Interviewer: How does a nanobody grip a largely helical surface where an exposed tryptophan and other greasy side chains sit among histidines, arginines and glutamates? The target is a DUF2281 domain-containing protein from Dyella.

Target sequence: MDQDALYTKAVRLREILNDLSPSSEAAQTLLAAIGPLLERAISREVSAPLERHMPGGHMVWVEESLRDFPELEEAYAQFQNEILGGR

Starting nanobody: QVQLVESGGGLVQAGGSLRLSCAASGRTDSIYLMGWFRQAPGKERESVAAIDVDDGSAHYADSVKGRFTISRDNSKNTVYLQMNSLKPEDTAVYYCAARSRENTRGYRDADYWGQGTQVTVSS

In silico complex, binder last:
């Protein structure tokens, strides 16, 4: 897990969610679910890869409207891959 | 390496109820999400409900919110879909699906699918 890469990917994902939140209740809900983890990553407070999984996965899996935003899915996948150890 | 087996489908009158079950076997410790999807004839498959198998948090599609409840048993290997106040538009093949902790390809895919169970709601 690269701290600089984690920071960059967390900032990008937060930016996209903030841009979508005014017009997407699903994006607001996702941001509420993962926002604390994003802020920890941005503050460089995540010292080791997550052992289990990202919070809110059940929500994004169901929210069909989030599938309309390929840039969100890409940013989500990049952050997810990094915080789970880049495997 | 994970097998999913659905049961509980059938024919029911509008306003009625059904309970679907999905039993997972094999490498179930690799699973963090289980959920239900459905596909009506001539339509794309759509998500219905999902549950985090570790903490039990659930999320629902708007079309079923307040009518359907996803839950799990103590083993965390079986999930249920309680379907109340059924409507003809709920008629579909219902699929159980699961997502591995190792999947980092985004949030759209499922890693494992059941074969599906038919639910038919008549007026």
């Amino acid at each position: 897990m690269d701290q600089d890469a984690l920071y960059t990917k967390a900032v990008r994902l937060r930016e996209i969610l903030n841009d979508l939140s005014p017009s997407s209740e699903a994006a607001q809900t996702l941001l509420a679910a993962i926002g604390p983890l994003l802020e920890r990553a941005i503050s460089r407070e995540v010292s080791a890869p997550l052992e289990r999984h990202m919070p809110g996965g059940h929500m994004v899996w169901v929210e069909e409207s989030l599938r309309d935003f390929p840039e969100l899915e890409e940013a989500y996948a990049q952050f997810q891959n990094e915080i789970l150890g880049g495997r | 390496q994970v097998q999913l087996v659905e049961s509980g489908g059938g024919l029911v009158q509008a306003g009625g109820s059904l309970r679907l079950s999905c039993a997972a076997s094999g490498r179930t410790d690799s699973i963090y999400l289980m959920g239900w999807f459905r596909q009506a004839p001539g339509k794309e498959r759509e998500s219905v409900a999902a549950i985090d198998v570790d903490d039990g948090s659930a999320h629902y599609a708007d079309s079923v919110k307040g009518r359907f409840t996803i839950s799990r048993d103590n083993s965390k290997n079986t999930v249920y879909l309680q379907m109340n106040s059924l409507k003809p538009e709920d008629t579909a093949v219902y699929y159980c699906a699961a997502r591995s902790r190792e999947n980092t390809r985004g949030y759209r895919d499922a890693d494992y699918w059941g074969q599906g169970t038919q639910v038919t709601v008549s007026s």

Designer: It has to cover the nonpolar parts while accommodating the charges. Initially, binder Leu33, Phe37, Ala50 and Ala110 help surround target Trp61, while CDR3 reaches along the neighbouring helices. Numbering is sequential along each chain, not an antibody scheme. All structures and effects here are computed predictions, not measurements.

Interviewer: What does the step Y32Q/L33T/I51V do?

Designer: The predicted effect is strongly negative. Binder Tyr32 originally rests on target His53, and Leu33 on target Gly57, His58 and Trp61, while Ile51 is peripheral. The variant has no reliable pose. Losing nonpolar CDR1 surface may be why, but the replacements cannot be separated.

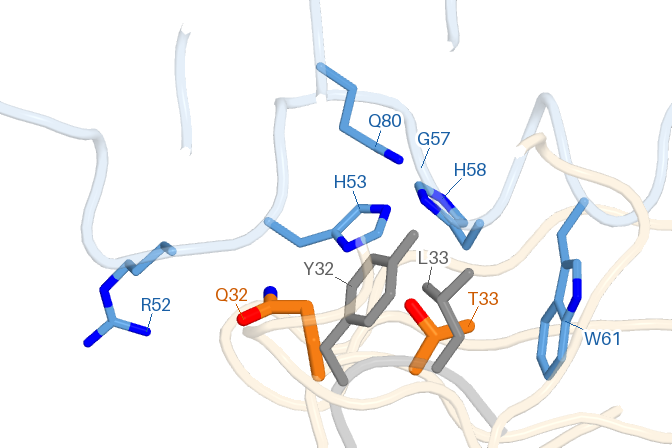
L33T and Y32Q near target His53, His58 and Trp61, with old side chains gray, new ones orange and the target blue. Dashes in these pictures mark polar contacts in a single prediction; the discussion ignores those that don't recur across predictions.

Interviewer: And D54L/T104P/D109N?

Designer: Predicted affinity decreases. The binder gives up hydrogen bonds from Asp54 to target His53, Thr104 to target Asn81, and the Asp109 backbone to target Trp61. All three replacements only graze the target, so nothing evidently compensates.

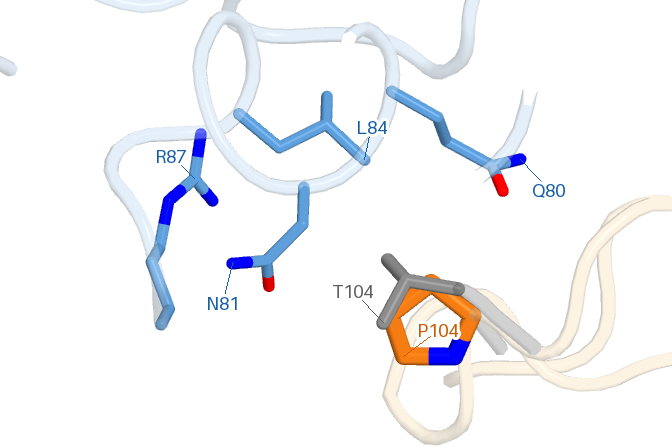
T104P beside target Gln80 and Asn81.

Interviewer: What about R101I/E102D/Y107F?

Designer: This is predicted to improve binding greatly, and becomes the current lead. Binder Arg101 sits near target Arg52; isoleucine packs there instead, plausibly relieving repulsion. Phe107 loses the tyrosine's hydrogen bonds but keeps its contacts with target Val60, Leu66, Leu72, Glu73 and Tyr76. Position 102 makes no lasting contact either way. The backbones of binder Asp29 and Ile31 also bond to target Arg52 now. No single replacement can take the credit.

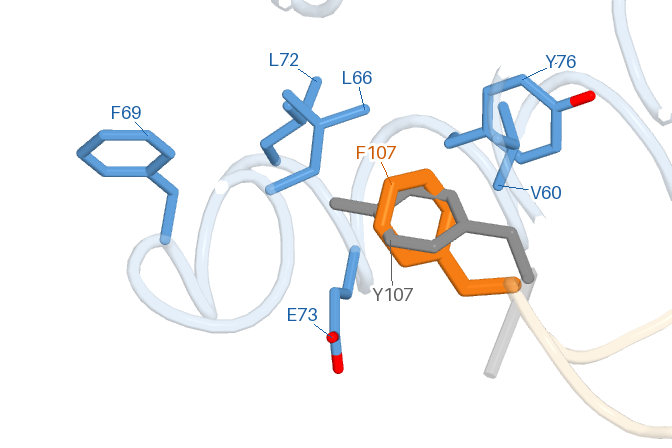
Y107F among target Val60, Leu66, Leu72 and Tyr76.

Interviewer: How does Y32S/M34I/D52H compare with that lead?

Designer: It is predicted to be harmful. Binder His52 adds hydrogen bonds to target His53 and His58, Ser32 still touches target His53, and position 34 stays marginal. But both CDR1 backbone bonds to target Arg52 disappear, perhaps outweighing the gains.

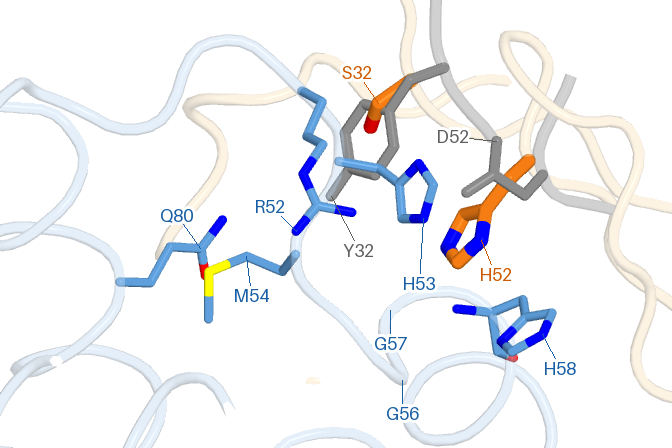
D52H and Y32S near target Arg52, His53 and His58.

Interviewer: And Y32E alone?

Designer: The predicted effect is negative. Glutamate still meets target His53, but probably covers it less well than an aromatic ring. Farther away, binder Thr104 loses contacts with target Asn81 and Arg87.

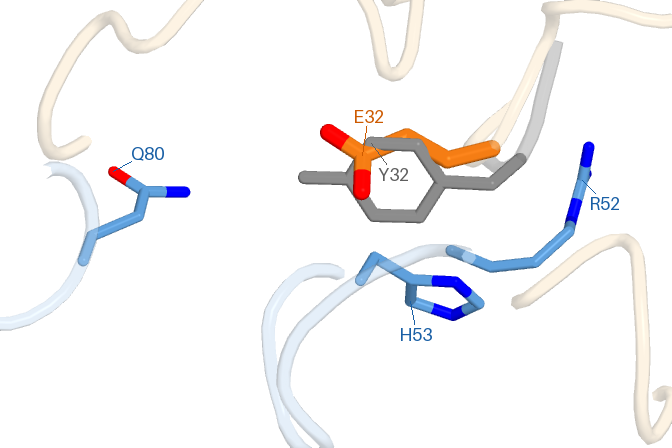
Y32E beside target Arg52 and His53.

Interviewer: What happens with F107Y, restoring the tyrosine?

Designer: Predicted affinity decreases sharply. The ring leaves target Leu66, Leu72 and Glu73 for a position by target Gly57, Trp61 and Ala77, and binder Ser47 loses its bonds to target Glu64. In this background, the leucine-lined pocket apparently prefers a ring without a hydroxyl.

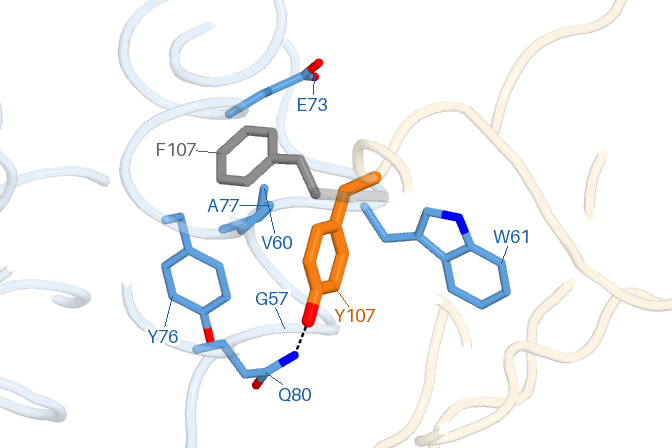
F107Y with target Val60, Trp61, Tyr76 and Gln80.

Interviewer: What of S57E/N103R/T104K?

Designer: Together they are predicted to impair binding severely. Binder Glu57 still lies against target His58, and position 103 remains marginal. Lys104 loses threonine's contacts with target Gln80 and Leu84 and brings positive charge beside target Arg87, a possible liability. CDR1 also lets go of target Arg52.

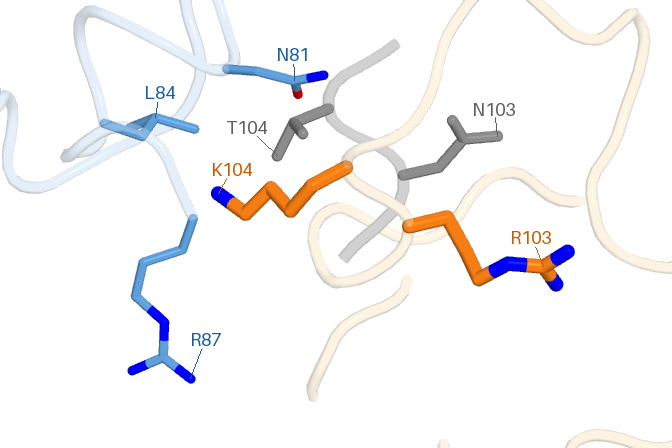
T104K and N103R near target Asn81, Leu84 and Arg87, with the old binder laid onto the new pose.

Interviewer: And Y32F/D54Y/R105K?

Designer: The predicted effect is very negative. Binder Phe32 keeps touching target His53, and position 105 goes from slight contact to nothing steady. Tyr54 packs on target His53 but forfeits aspartate's hydrogen bond there and its salt bridge to target Arg52. That lost charge pairing is a plausible cause, though not isolated.

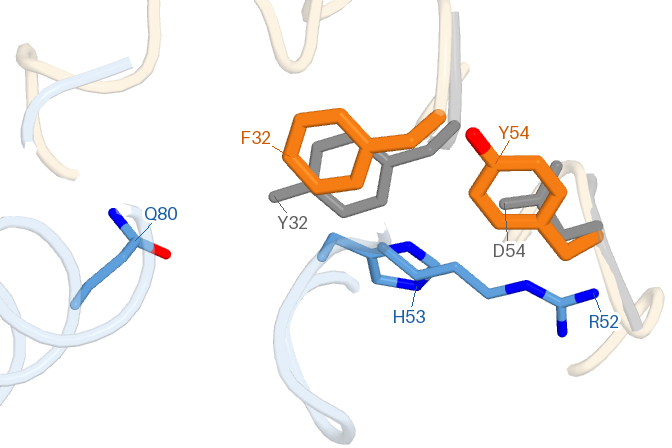
D54Y and Y32F beside target Arg52 and His53.

Interviewer: How does L33I/R108E/A110V fare?

Designer: Predicted affinity increases, making this the current lead. Binder Arg108 sits near target Arg67; glutamate removes that like-charge pairing and hydrogen-bonds to target Tyr76 and Gln80. Ile33 and Val110 preserve their predecessors' packing on target Trp61. The charge reversal is an appealing explanation, but all three change together.

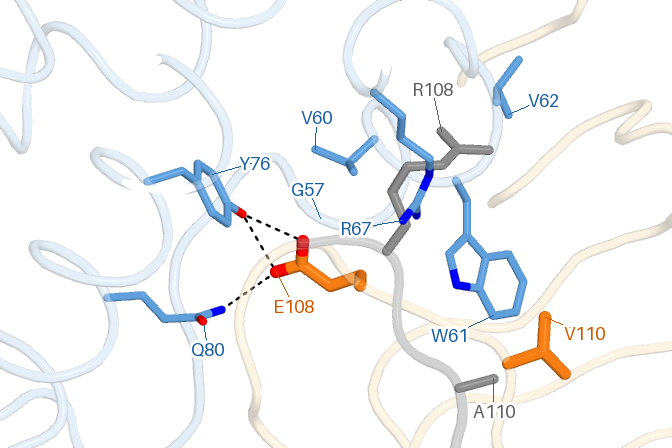
R108E and A110V with target Trp61, Arg67, Tyr76 and Gln80.

Interviewer: What about D109E on top of that?

Designer: It is predicted to be helpful and is carried forward. Its own contacts don't explain why: binder Asp109 has a backbone bond to target Trp61 and a salt bridge to target Arg67, whereas Glu109 loses both and approaches negatively charged target Glu73. Perhaps the loop settles better, since binder Phe107 gains a backbone bond to target Arg67 and Glu108 packs against target Val60.

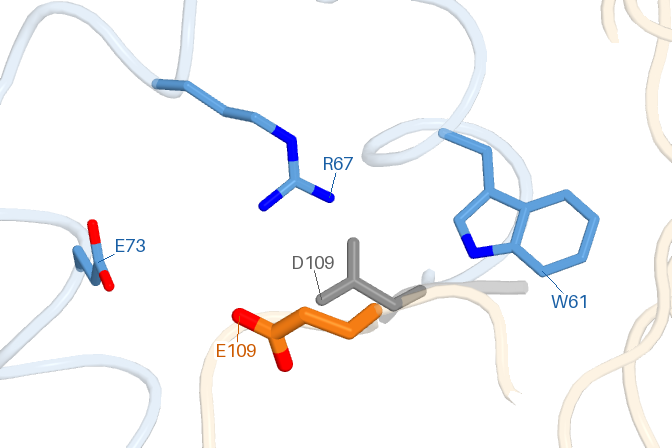
D109E with target Trp61, Arg67 and Glu73.

Interviewer: And I33V/G35R/D54E?

Designer: This step is predicted to be very harmful, and the model cannot place the binder confidently. Valine shortens binder Ile33, which covers target Trp61, while glutamate lengthens Asp54, the partner of target Arg52. Arginine adds bulk where binder Gly35 skims target Trp61. Crowding is possible, but the cause is unresolved.

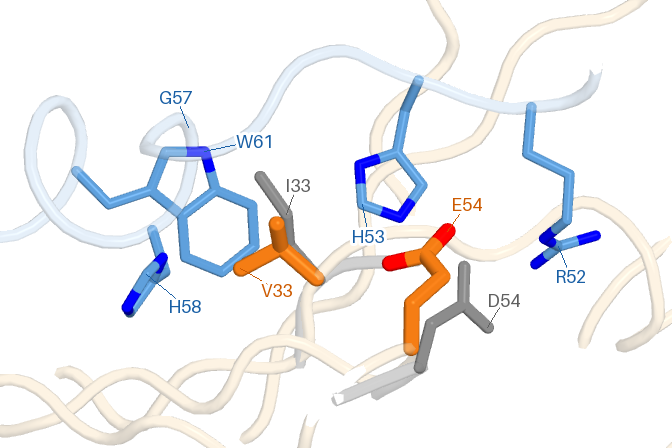
I33V and D54E near target Arg52, His53 and Trp61, with the variant laid onto the earlier pose.

Interviewer: What does I51T do?

Designer: It is predicted to be harmless, with no real gain, so the current lead stays. Either side chain only brushes target His58, which probably explains the indifference.

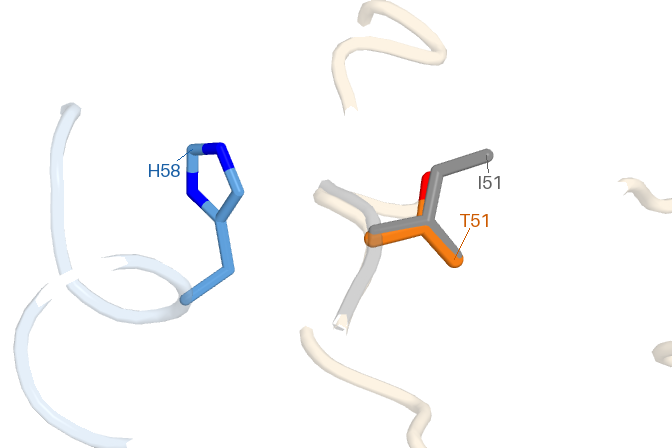
I51T near target His58.

Interviewer: And D29T/I31P/I51L?

Designer: The combination is predicted to impair binding. Binder positions 29 and 31 both lose their backbone bonds to target Arg52, while Leu51 remains peripheral. Proline restricts the backbone and may reshape CDR1, though its share is uncertain.

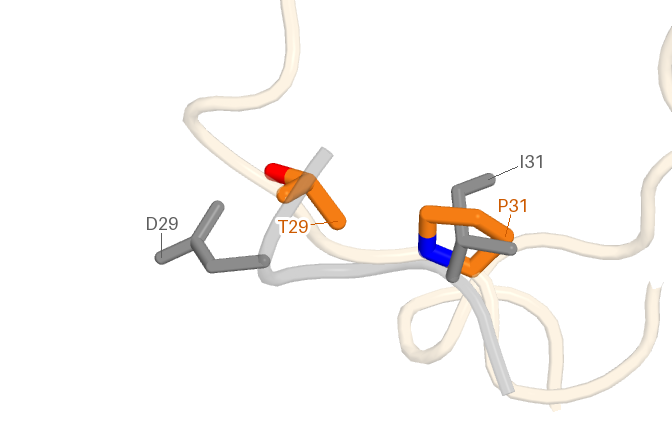
I31P and D29T, with no target residue close enough to be drawn.

Interviewer: What about I31R by itself?

Designer: Predicted affinity decreases steeply. Binder Arg31 reaches target Glu51 and packs on target Arg52, but the CDR1 backbone bonds to that arginine vanish, as does binder Tyr32's contact with target His53. Neighbouring positive charges may displace the loop.

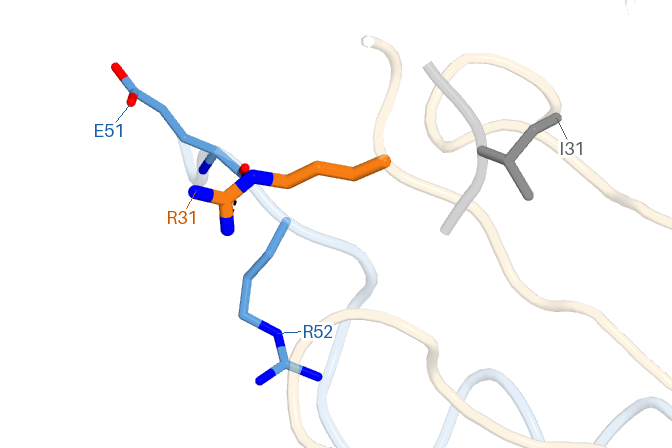
I31R beside target Glu51 and Arg52, with the old binder laid onto the new pose.

Interviewer: And Y32W?

Designer: The predicted effect is strongly negative. Tryptophan keeps the contact with target His53 and extends to target Gly57, yet binder Phe107 loses its hold on target Arg67. The larger ring may shift the whole binder.

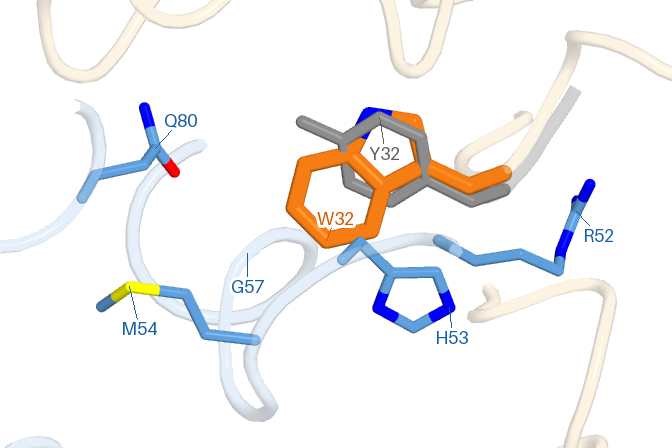
Y32W near target His53 and Gly57.

Interviewer: How about F107K?

Designer: That is predicted to be harmful. Binder Phe107 contacts target Val60, Leu66, Arg67, Leu72, Glu73 and Tyr76, whereas lysine merely grazes Val60 and Arg67. A flexible, charged chain seems a poor filling for this mostly nonpolar pocket.

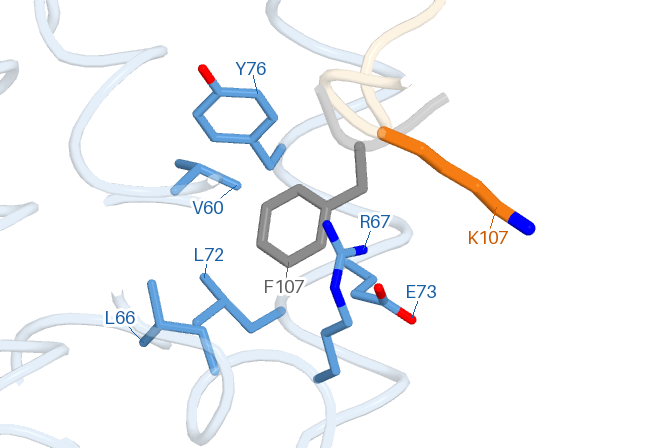
F107K with target Val60, Leu66, Arg67 and Tyr76.

Interviewer: Which design comes out best overall?

Designer: The one carrying L33I/R101I/E102D/Y107F/R108E/D109E/A110V. Its modelled interface is confident, and its predicted binding is far better than the starting nanobody's.

Final sequence: QVQLVESGGGLVQAGGSLRLSCAASGRTDSIYIMGWFRQAPGKERESVAAIDVDDGSAHYADSVKGRFTISRDNSKNTVYLQMNSLKPEDTAVYYCAARSIDNTRGFEEVDYWGQGTQVTVSS

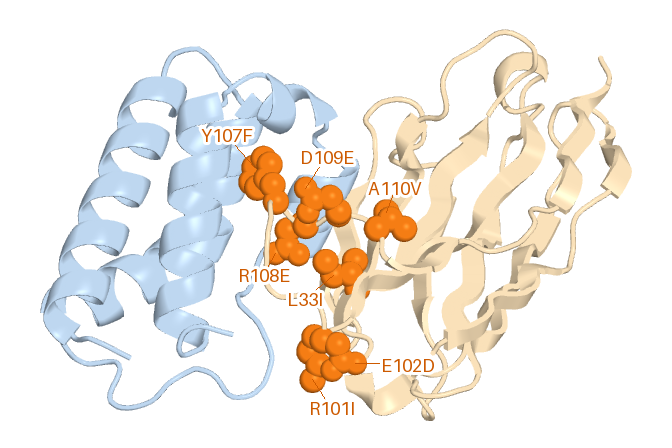
The whole final complex, with the target pale blue, the binder pale orange and side chains that differ from the start as orange spheres.

Interviewer: So what does this target want from a binder?

Designer: The predictions favor nonpolar cover for target Trp61, supplied by binder Ile33, Phe37, Ala50 and Val110, and phenylalanine at binder position 107, in the pocket by target Leu66, Leu72 and Tyr76. Around target Arg52 and His53, they favor binder Tyr32, a short acid at 54, nonpolar Ile101 and a CDR1 backbone free to hydrogen-bond. Binder Ser47 and His59 provide polar links to target Glu64 and Glu63, and Thr104 meets target Gln80 and Arg87. Glutamates at binder 108 and 109 suit the preferred CDR3, although only 109 is tested alone.

The predictions argue against positive charge facing the target's arginines, glutamate or tryptophan at binder 32, and tyrosine or lysine at binder 107. They also caution against adding a local contact at the expense of established ones elsewhere.